# Nanobody substitutions against an acyl carrier protein

The target is an acyl carrier protein from Pseudobdellovibrionaceae: MNQYSTQVVDIVNNILHEKFEVPKDALVPTANLKEDLQLDSLDFVDMFILLEQETGKNPQNVDFMKIKNLGDIYQLVSELTVQETVN

The starting nanobody, numbered sequentially along its chain, is: QVQLVESGGGLVQAGGSLRLSCAASGFTFTILAYGWYRQAPGKEREFVAAITVRRGSEYYADSVKGRFTISRDNAKNTVYLQMNSLKPEDTAVYYCAVMALDSPRGNRVKYYWGQGTQVTVSS

Predicted complex (target, then binder):
């Protein structure tokens, strides 16, 4: 069951599909980023920059060891975009 | 004790160019990427450009694509932002940033920030 907003899922999935050539059918919350989506640690650096570009927020204190599945990325982006309102 | 020191800001006429520099020192751990950000009065800080260390991938905000170029000199631990065709809306304090691991064997990513350099573009 998708427990994340459509906006969060769309932002993340679009980056993975468009920039990392991940097939749309593989983009499920339980997909392992390394084993199922074939993303390595260098891909995470580029992905974090792309996420910042799209959300306007930079993630702080991200523990690479805790980022294993696509759902973990959805959670990270959800936390970043909770303050998307205009200042 | 890490330090990021920006330089190269100033006053320039619209259509002009500036080159910003940021010297990074004190990093004993892995630097993953360099970035430039800017903040205009009354606005939130916004992303301008970034370059990744290992792959050399370059990223630009849509508002600066084709006008700004990020580059680095690894021997000097320095990142640059060449800003061409400057517009009044580019006026802001520009901040250098480093994305790095928090220790030589750490897995946590942290951002480190410079003090900023003022860029003012007059029309």
């Amino acid at each position: 069951m998708n427990q994340y907003s459509t906006q969060v899922v769309d932002i993340v999935n679009n980056i993975l599909h468009e920039k990392f050539e991940v097939p749309k059918d593989a983009l499920v919350p339980t997909a392992n980023l390394k084993e199922d989506l074939q993303l390595d640690s260098l891909d995470f650096v580029d992905m974090f920059i792309l996420l910042e570009q799209e959300t306007g927020k930079n993630p702080q204190n991200v523990d690479f060891m805790k980022i294993k599945n696509l759902g973990d990325i959805y959670q990270l982006v959800s936390e970043l975009t909770v303050q998307e309102t205009v200042n | 004790q890490v330090q990021l020191v920006e330089s190269g800001g100033g006053l320039v006429q619209a259509g002009g160019s500036l080159r910003l520099s940021c010297a990074a020192s004190g990093f004993t751990f892995t630097i993953l990427a360099y970035g430039w950000y800017r903040q205009a009065p009354g606005k939130e800080r916004e992303f301008v450009a970034a370059i990744t260390v290992r792959r050399g991938s370059e990223y630009y905000a849509d508002s600066v694509k084709g006008r700004f170029t990020i580059s680095r000199d690894n021997a000097k631990n320095t990142v640059y932002l060449q800003m061409n065709s400057l517009k009044p809306e580019d006026t802001a304090v520009y901040y250098c940033a480093v994305m790095a691991l928090d220790s030589p064997r750490g897995n946590r990513v942290k951002y480190y920030w410079g003090q900023g350099t003022q860029v003012t573009v007059s029309s």

All structures and outcomes here are computed predictions, not laboratory measurements.

## p.Asn107Ala

Q: With the starting nanobody as the reference, what does p.Asn107Ala in CDR3 do?

A: Predicted binding is essentially unchanged, so the reference stays. Alanine gives up asparagine's contact with target Met65 but keeps the backbone hydrogen bond to target Phe64, suggesting that the asparagine side chain adds little.

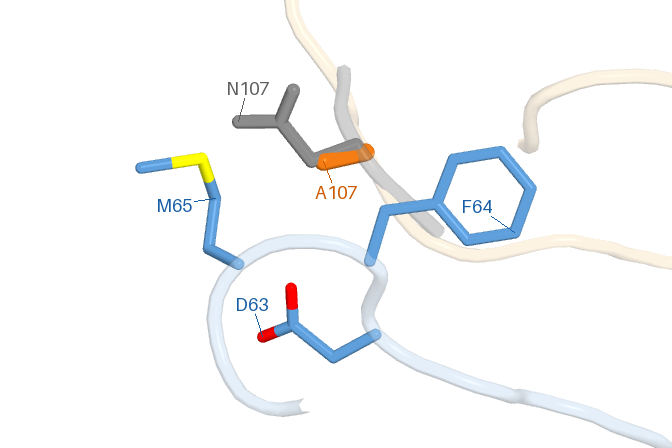
The p.Asn107Ala site, with the old side chain gray, the new one orange, and target Asp63, Phe64 and Met65 blue. Here and below, any dashes link polar atoms that lie close in one sampled model; the description keeps to bonds found in a majority of the models.

## p.Ala33Phe and p.Arg55Trp

Q: How does a candidate with p.Ala33Phe in CDR1 and p.Arg55Trp in CDR2 fare?

A: The pair is predicted to weaken binding greatly and is dropped. In the reference, binder Ala33 grazes target Val45 and Ile49, while binder Arg55 forms salt bridges with target Asp40 and Asp43. The candidate cannot be placed reliably on the target, so its contacts are unknown. Crowding, lost charge pairing or both could be responsible.

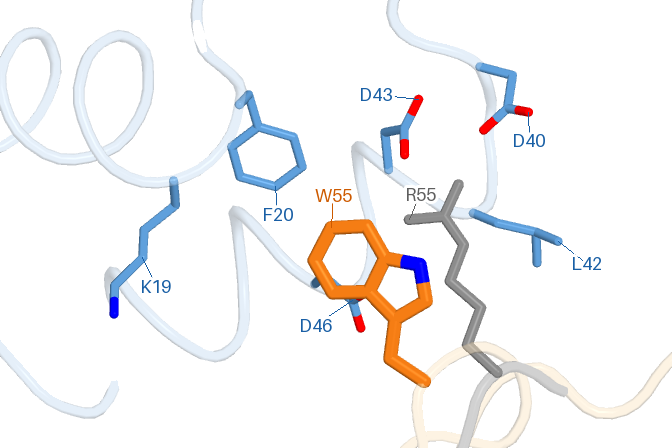
The p.Arg55Trp site, with target Asp40, Leu42, Asp43 and Asp46.

## p.Val109Ile

Q: What follows from p.Val109Ile in CDR3?

A: The substitution leaves predicted binding about level and is not kept. Like valine, isoleucine touches target Phe64 and makes backbone hydrogen bonds to target Asn61 and Val62. It also reaches target Phe48, but that added hydrophobic contact seems too small to matter.

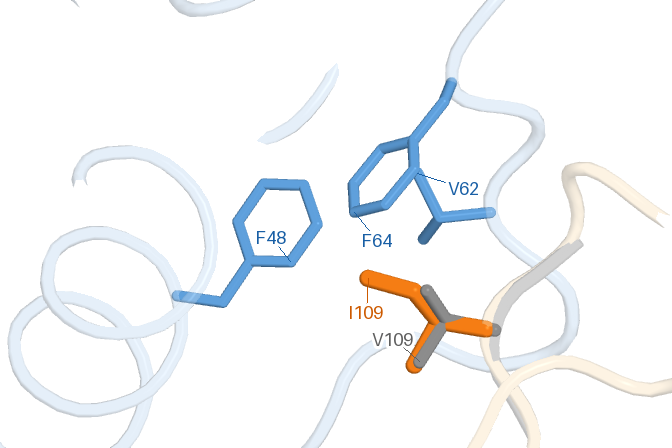
The p.Val109Ile site, with target Phe48, Val62 and Phe64.

## p.Asn107Tyr

Q: What does an aromatic ring, p.Asn107Tyr, do in CDR3?

A: No appreciable change in binding is predicted, and the reference stands. Tyrosine keeps the backbone bond to target Phe64 and the contact with target Met65. Elsewhere, binder Leu32 meets target Phe64, and binder Glu44 loses its salt bridge to target Lys57. Position 107 appears to tolerate both small and large side chains.

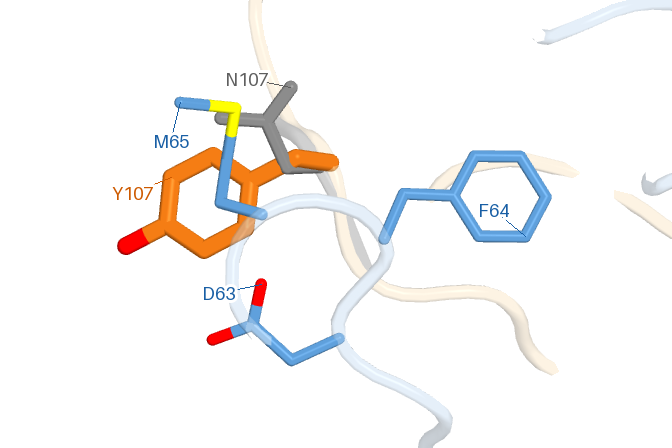
The p.Asn107Tyr site, with target Asp63, Phe64 and Met65.

## p.Arg54Glu

Q: How does the charge reversal p.Arg54Glu in CDR2 affect the complex?

A: It is predicted to strengthen binding, and this candidate becomes the reference. Both arginine and glutamate lie against target Leu42. Binder Glu44 loses its salt bridge to target Lys57, and binder Arg55 nestles less closely against target Asp43 while keeping its salt bridges. These contacts do not explain the gain.

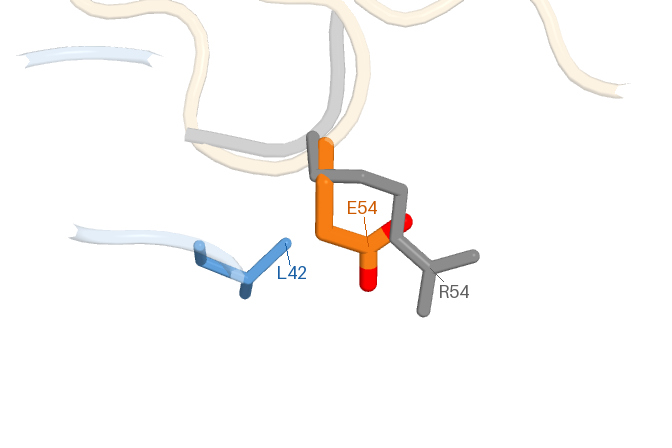
The p.Arg54Glu site, with target Leu42.

## p.Ser57Asn and p.Asn107Ser

Q: What happens when p.Ser57Asn in CDR2 accompanies p.Asn107Ser in CDR3?

A: Together they are predicted to strengthen binding, and both enter the reference. Binder Asn57 preserves serine's hydrogen bond to target Asp46. Binder Ser107 retains the links to target Phe64 and Met65 and adds a hydrogen bond to target Asp63. Binder Met99 and Lys110 also come to touch target Val45 and Asn61, respectively. A hydroxyl suits an aspartate partner, but neither substitution can be credited separately.

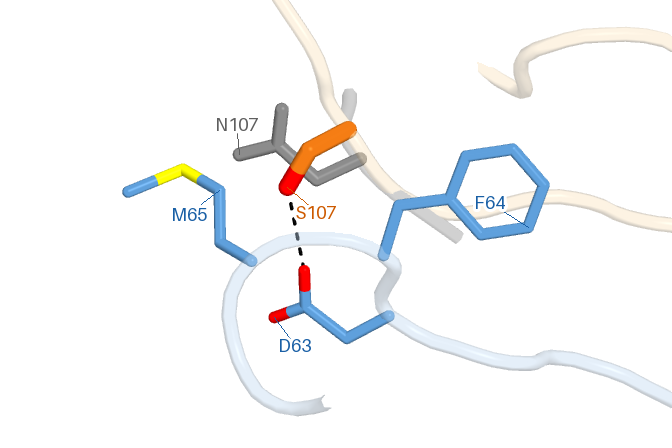
The p.Asn107Ser site, with target Asp63, Phe64 and Met65.

## p.Tyr111Asn

Q: What is the effect of p.Tyr111Asn in CDR3?

A: Binding is predicted to hold roughly steady, so tyrosine stays. Its ring rests along target Asn58, Pro59 and Gln60, whereas asparagine hydrogen-bonds to target Asn58 and the Pro59 backbone. Binder Tyr37 also bonds to target Asn58, while binder Met99 leaves target Val45. The polar gains may offset the lost packing.

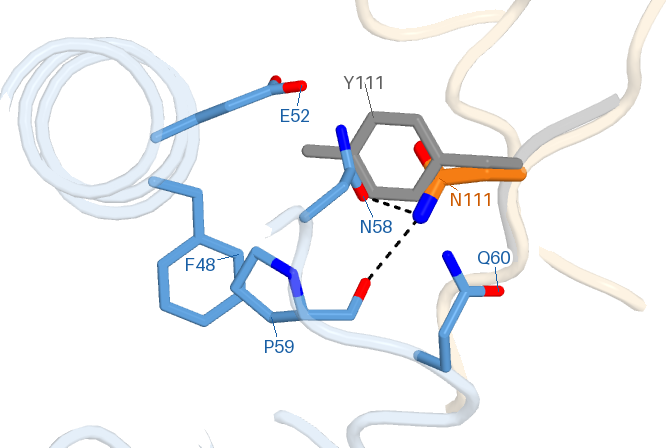
The p.Tyr111Asn site, with target Asn58, Pro59 and Gln60.

## p.Arg55Leu and p.Ser107Asn

Q: How does p.Arg55Leu in CDR2, combined with p.Ser107Asn in CDR3, compare with the reference?

A: This candidate is predicted to weaken binding and is set aside. Binder Leu55 still touches target Leu42 but has no charge to pair with target Asp40 and Asp43. Binder Asn107 keeps its backbone bond but lacks serine's hydrogen bond to target Asp63. Either polar loss could contribute.

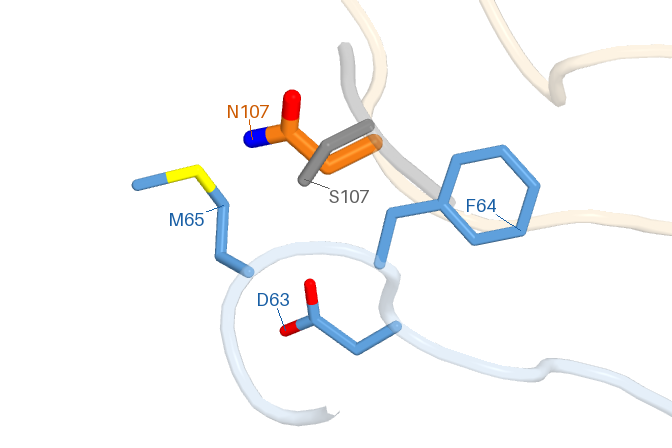
The p.Ser107Asn site, with target Asp63, Phe64 and Met65.

## p.Arg55Gly

Q: What does p.Arg55Gly in CDR2 do on its own?

A: Weaker binding is predicted, and arginine is retained. Glycine makes no lasting contact, forfeiting the salt bridges to target Asp40 and Asp43 and the packing against target Leu42. This candidate isolates position 55, and the likely reading is that a long, positive side chain suits this acidic patch. The tryptophan and leucine candidates are consistent with that.

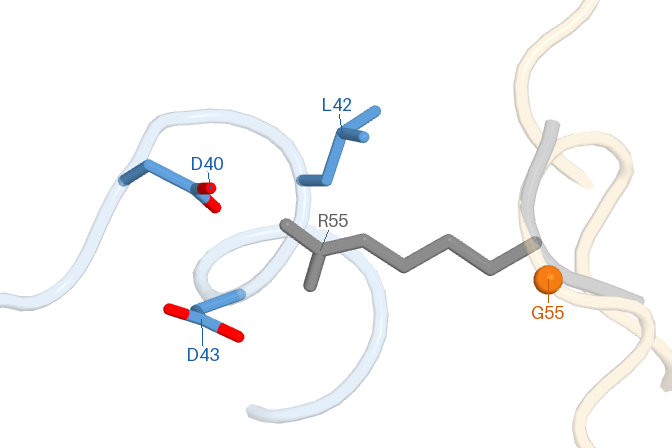
The p.Arg55Gly site, with target Asp40, Leu42 and Asp43.

## p.Tyr59Gly

Q: How does the interface respond to p.Tyr59Gly in CDR2?

A: The substitution is predicted to weaken binding, leaving the reference in place. Tyrosine hydrogen-bonds to target Asp46 and covers target Ile49 and Leu50, while glycine only brushes target Ile49 and Gln53. Binder Thr52 picks up a bond to target Asp46, but binder Phe47 loses target Ile49. The rearrangement apparently cannot replace a ring and hydroxyl that match both the hydrophobic and acidic parts of this helix.

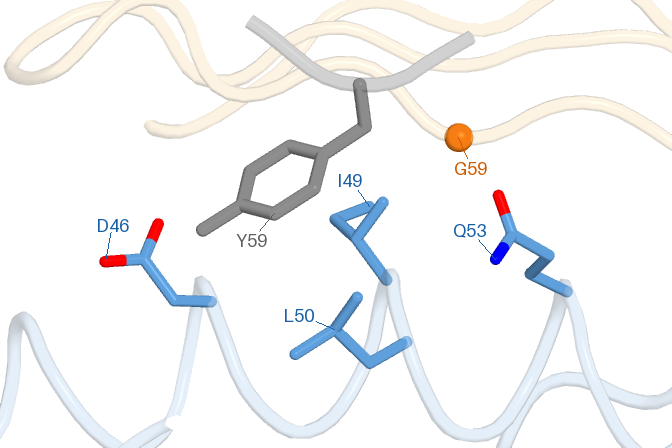
The p.Tyr59Gly site, with target Asp46, Ile49, Leu50 and Gln53.

## p.Ser107Glu and p.Arg108Ser

Q: What comes of the adjacent CDR3 substitutions p.Ser107Glu and p.Arg108Ser?

A: They are predicted to weaken binding, and neither is kept. Binder Glu107 still touches target Met65 but loses the hydrogen bonds to target Asp63 and Phe64. Binder Ser108 lacks arginine's salt bridge to target Asp63, and binder Val109 loses its backbone bond to target Asn61. Making the loop more negative beside an aspartate may loosen it, even though removing arginine also ends a like-charge approach to target Lys66.

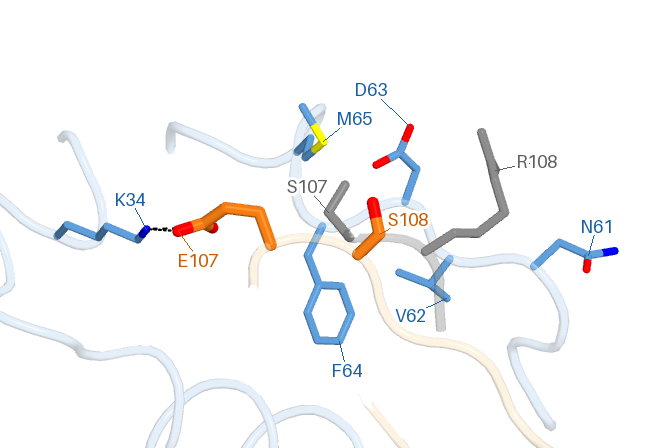
The p.Ser107Glu and p.Arg108Ser sites, with target Asn61, Asp63, Phe64 and Met65.

## p.Leu32Val and p.Thr52Gly

Q: What do two smaller residues, p.Leu32Val in CDR1 and p.Thr52Gly in CDR2, do together?

A: The pair is predicted to weaken binding sharply and is discarded. Both original side chains press against target Val45. Binder Val32 still does, but binder Gly52 has no stable contact, and binder Lys110 slips off target Asn61. Poorer hydrophobic cover and a more flexible CDR2 are possible causes, though each substitution's share is unknown.

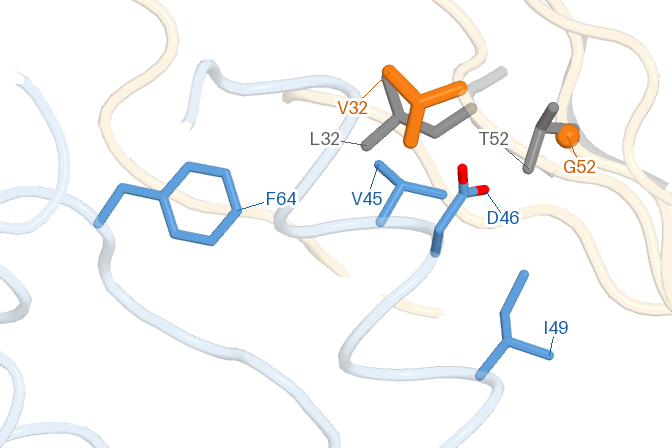
The p.Leu32Val and p.Thr52Gly sites, with target Val45, Asp46, Ile49 and Phe64.

## p.Val109Trp

Q: How does p.Val109Trp in CDR3 fare?

A: Tryptophan is predicted to strengthen binding and joins the reference. It keeps the backbone bonds to target Asn61 and Val62 and extends valine's contact with target Phe64 to Val45, Phe48, Ile49 and Pro59. Binder Met99 shifts from target Val45 to Ile49, binder Leu101 meets target Phe64, and binder Lys110 hydrogen-bonds to target Asn61. The broad ring probably fills a hydrophobic hollow that valine and isoleucine only partly occupy.

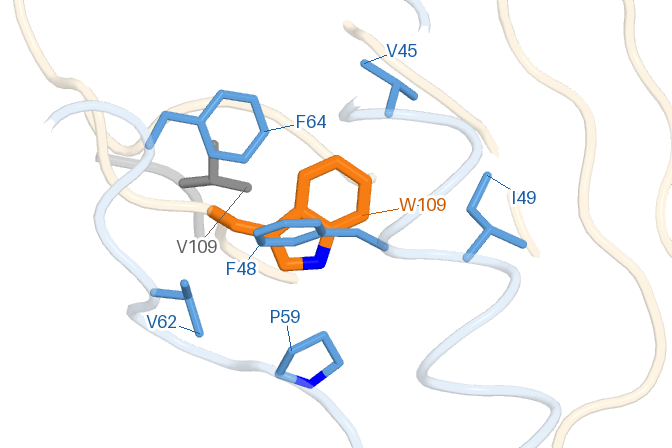
The p.Val109Trp site, with target Val45, Phe48, Ile49, Pro59 and Phe64.

## p.Ala50Thr and p.Glu54Gly

Q: What is the result of p.Ala50Thr with p.Glu54Gly, both in CDR2?

A: Predicted binding weakens, so the reference is unchanged. Binder Thr50 touches target Ile49 as alanine does, but binder Phe47 and Met99 lose their hold on that residue. Binder Gly54 only skims target Leu42, which glutamate lies against. Threonine may crowd its neighbours, or glycine may leave too little packing; the pair cannot distinguish these possibilities.

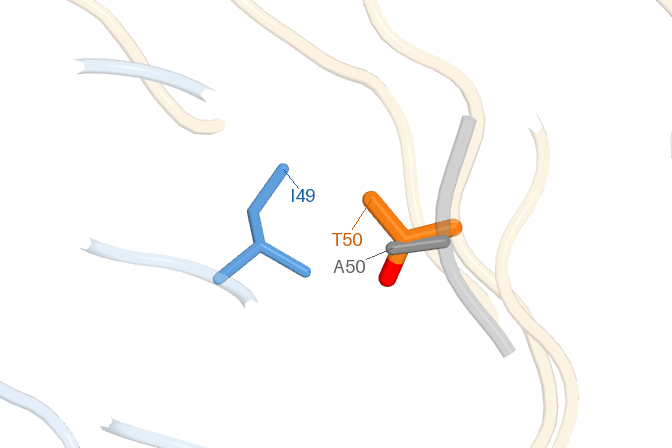
The p.Ala50Thr site, with target Ile49.

## p.Ser107Asn and p.Trp109Ile

Q: Where does a candidate with p.Ser107Asn and p.Trp109Ile in CDR3 stand?

A: It is predicted to weaken binding and is not carried forward. Binder Asn107 loses the bond to target Asp63. Binder Ile109 keeps its backbone bonds and touches target Phe48 and Phe64, but misses target Val45, Ile49 and Pro59. Binder Tyr111 also parts from target Glu52. Since isoleucine earlier performs like valine, losing tryptophan probably accounts for some of the decline.

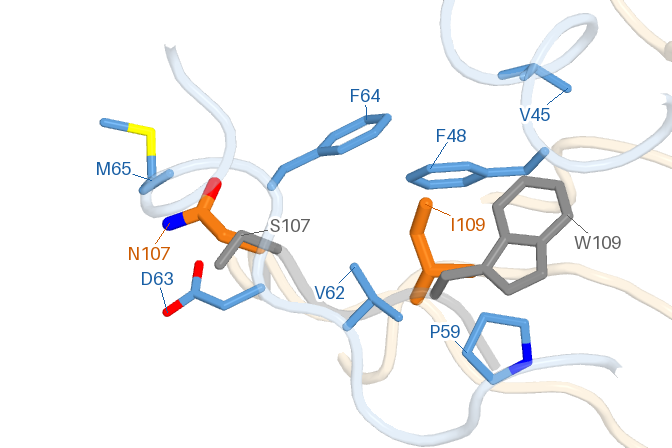
The p.Trp109Ile and p.Ser107Asn sites, with target Val45, Phe48, Pro59, Asp63 and Phe64.

## p.Tyr59Arg and p.Ser107Glu

Q: What happens with p.Tyr59Arg in CDR2 and p.Ser107Glu in CDR3?

A: Much weaker binding is predicted, and the reference holds. Binder Arg59 replaces tyrosine's hydrogen bond to target Asp46 with a salt bridge and still touches target Ile49 and Leu50. Binder Glu107 keeps its backbone bond to target Phe64 but loses the bond to target Asp63. Binder Thr52 and Met99 leave target Val45 and Ile49, respectively. Losing the ring or placing an acid near target Asp63 may outweigh the new salt bridge.

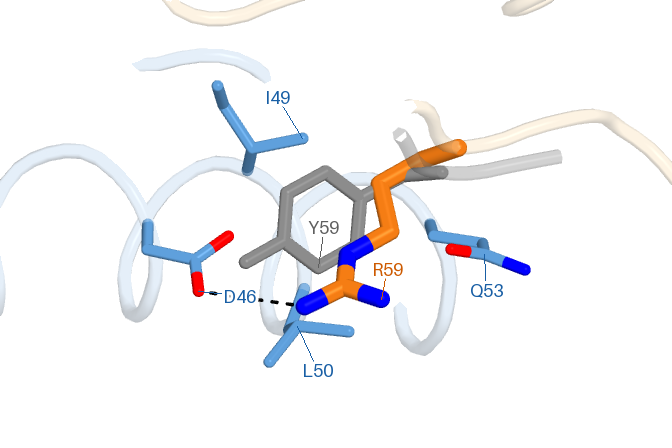
The p.Tyr59Arg site, with target Asp46, Ile49, Leu50 and Gln53.

## The final design

The best design carries p.Arg54Glu, p.Ser57Asn, p.Asn107Ser and p.Val109Trp. It has a confidently modelled interface and is predicted to bind far more strongly than the starting nanobody.

Its sequence is: QVQLVESGGGLVQAGGSLRLSCAASGFTFTILAYGWYRQAPGKEREFVAAITVERGNEYYADSVKGRFTISRDNAKNTVYLQMNSLKPEDTAVYYCAVMALDSPRGSRWKYYWGQGTQVTVSS

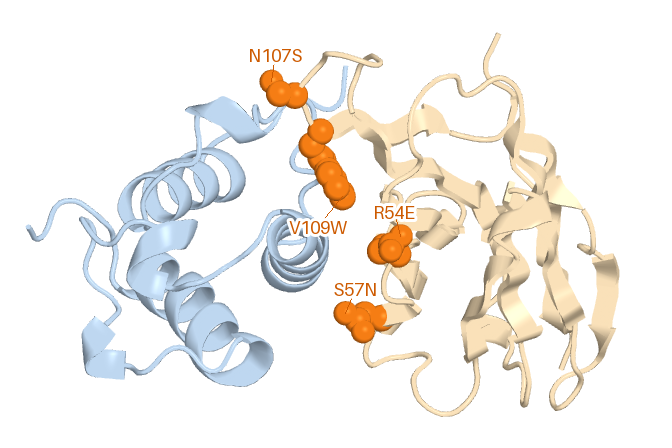
The final complex, with the target pale blue, the binder pale orange, and side chains that differ from the start as orange spheres.

## What this target wants from a binder

The predictions favor covering a hydrophobic center and pairing with the acids around it. A large aromatic at binder position 109 suits target Val45, Phe48, Ile49, Pro59 and Phe64, while the CDR3 backbone pairs with target Asn61, Val62 and Phe64. Binder Leu32, Phe47, Ala50 and Thr52 help cover target Val45 and Ile49.

Among the acids, the predictions favor binder Arg55 for target Asp40 and Asp43, and binder Tyr59 for target Asp46 and its hydrophobic neighbours. Binder Asn57 with Ser107 is favored as a pair, bonding to target Asp46 and Asp63, and binder Arg108 also meets Asp63. Glutamate outperforms arginine at binder position 54, so extra positive charge is not automatically helpful.

The predictions argue against stripping the side chain from binder Arg55 or Tyr59. Evidence from paired substitutions only also cautions against glutamate at binder position 107, shrinking positions 32 and 52 together, and enlarging positions 33 or 50.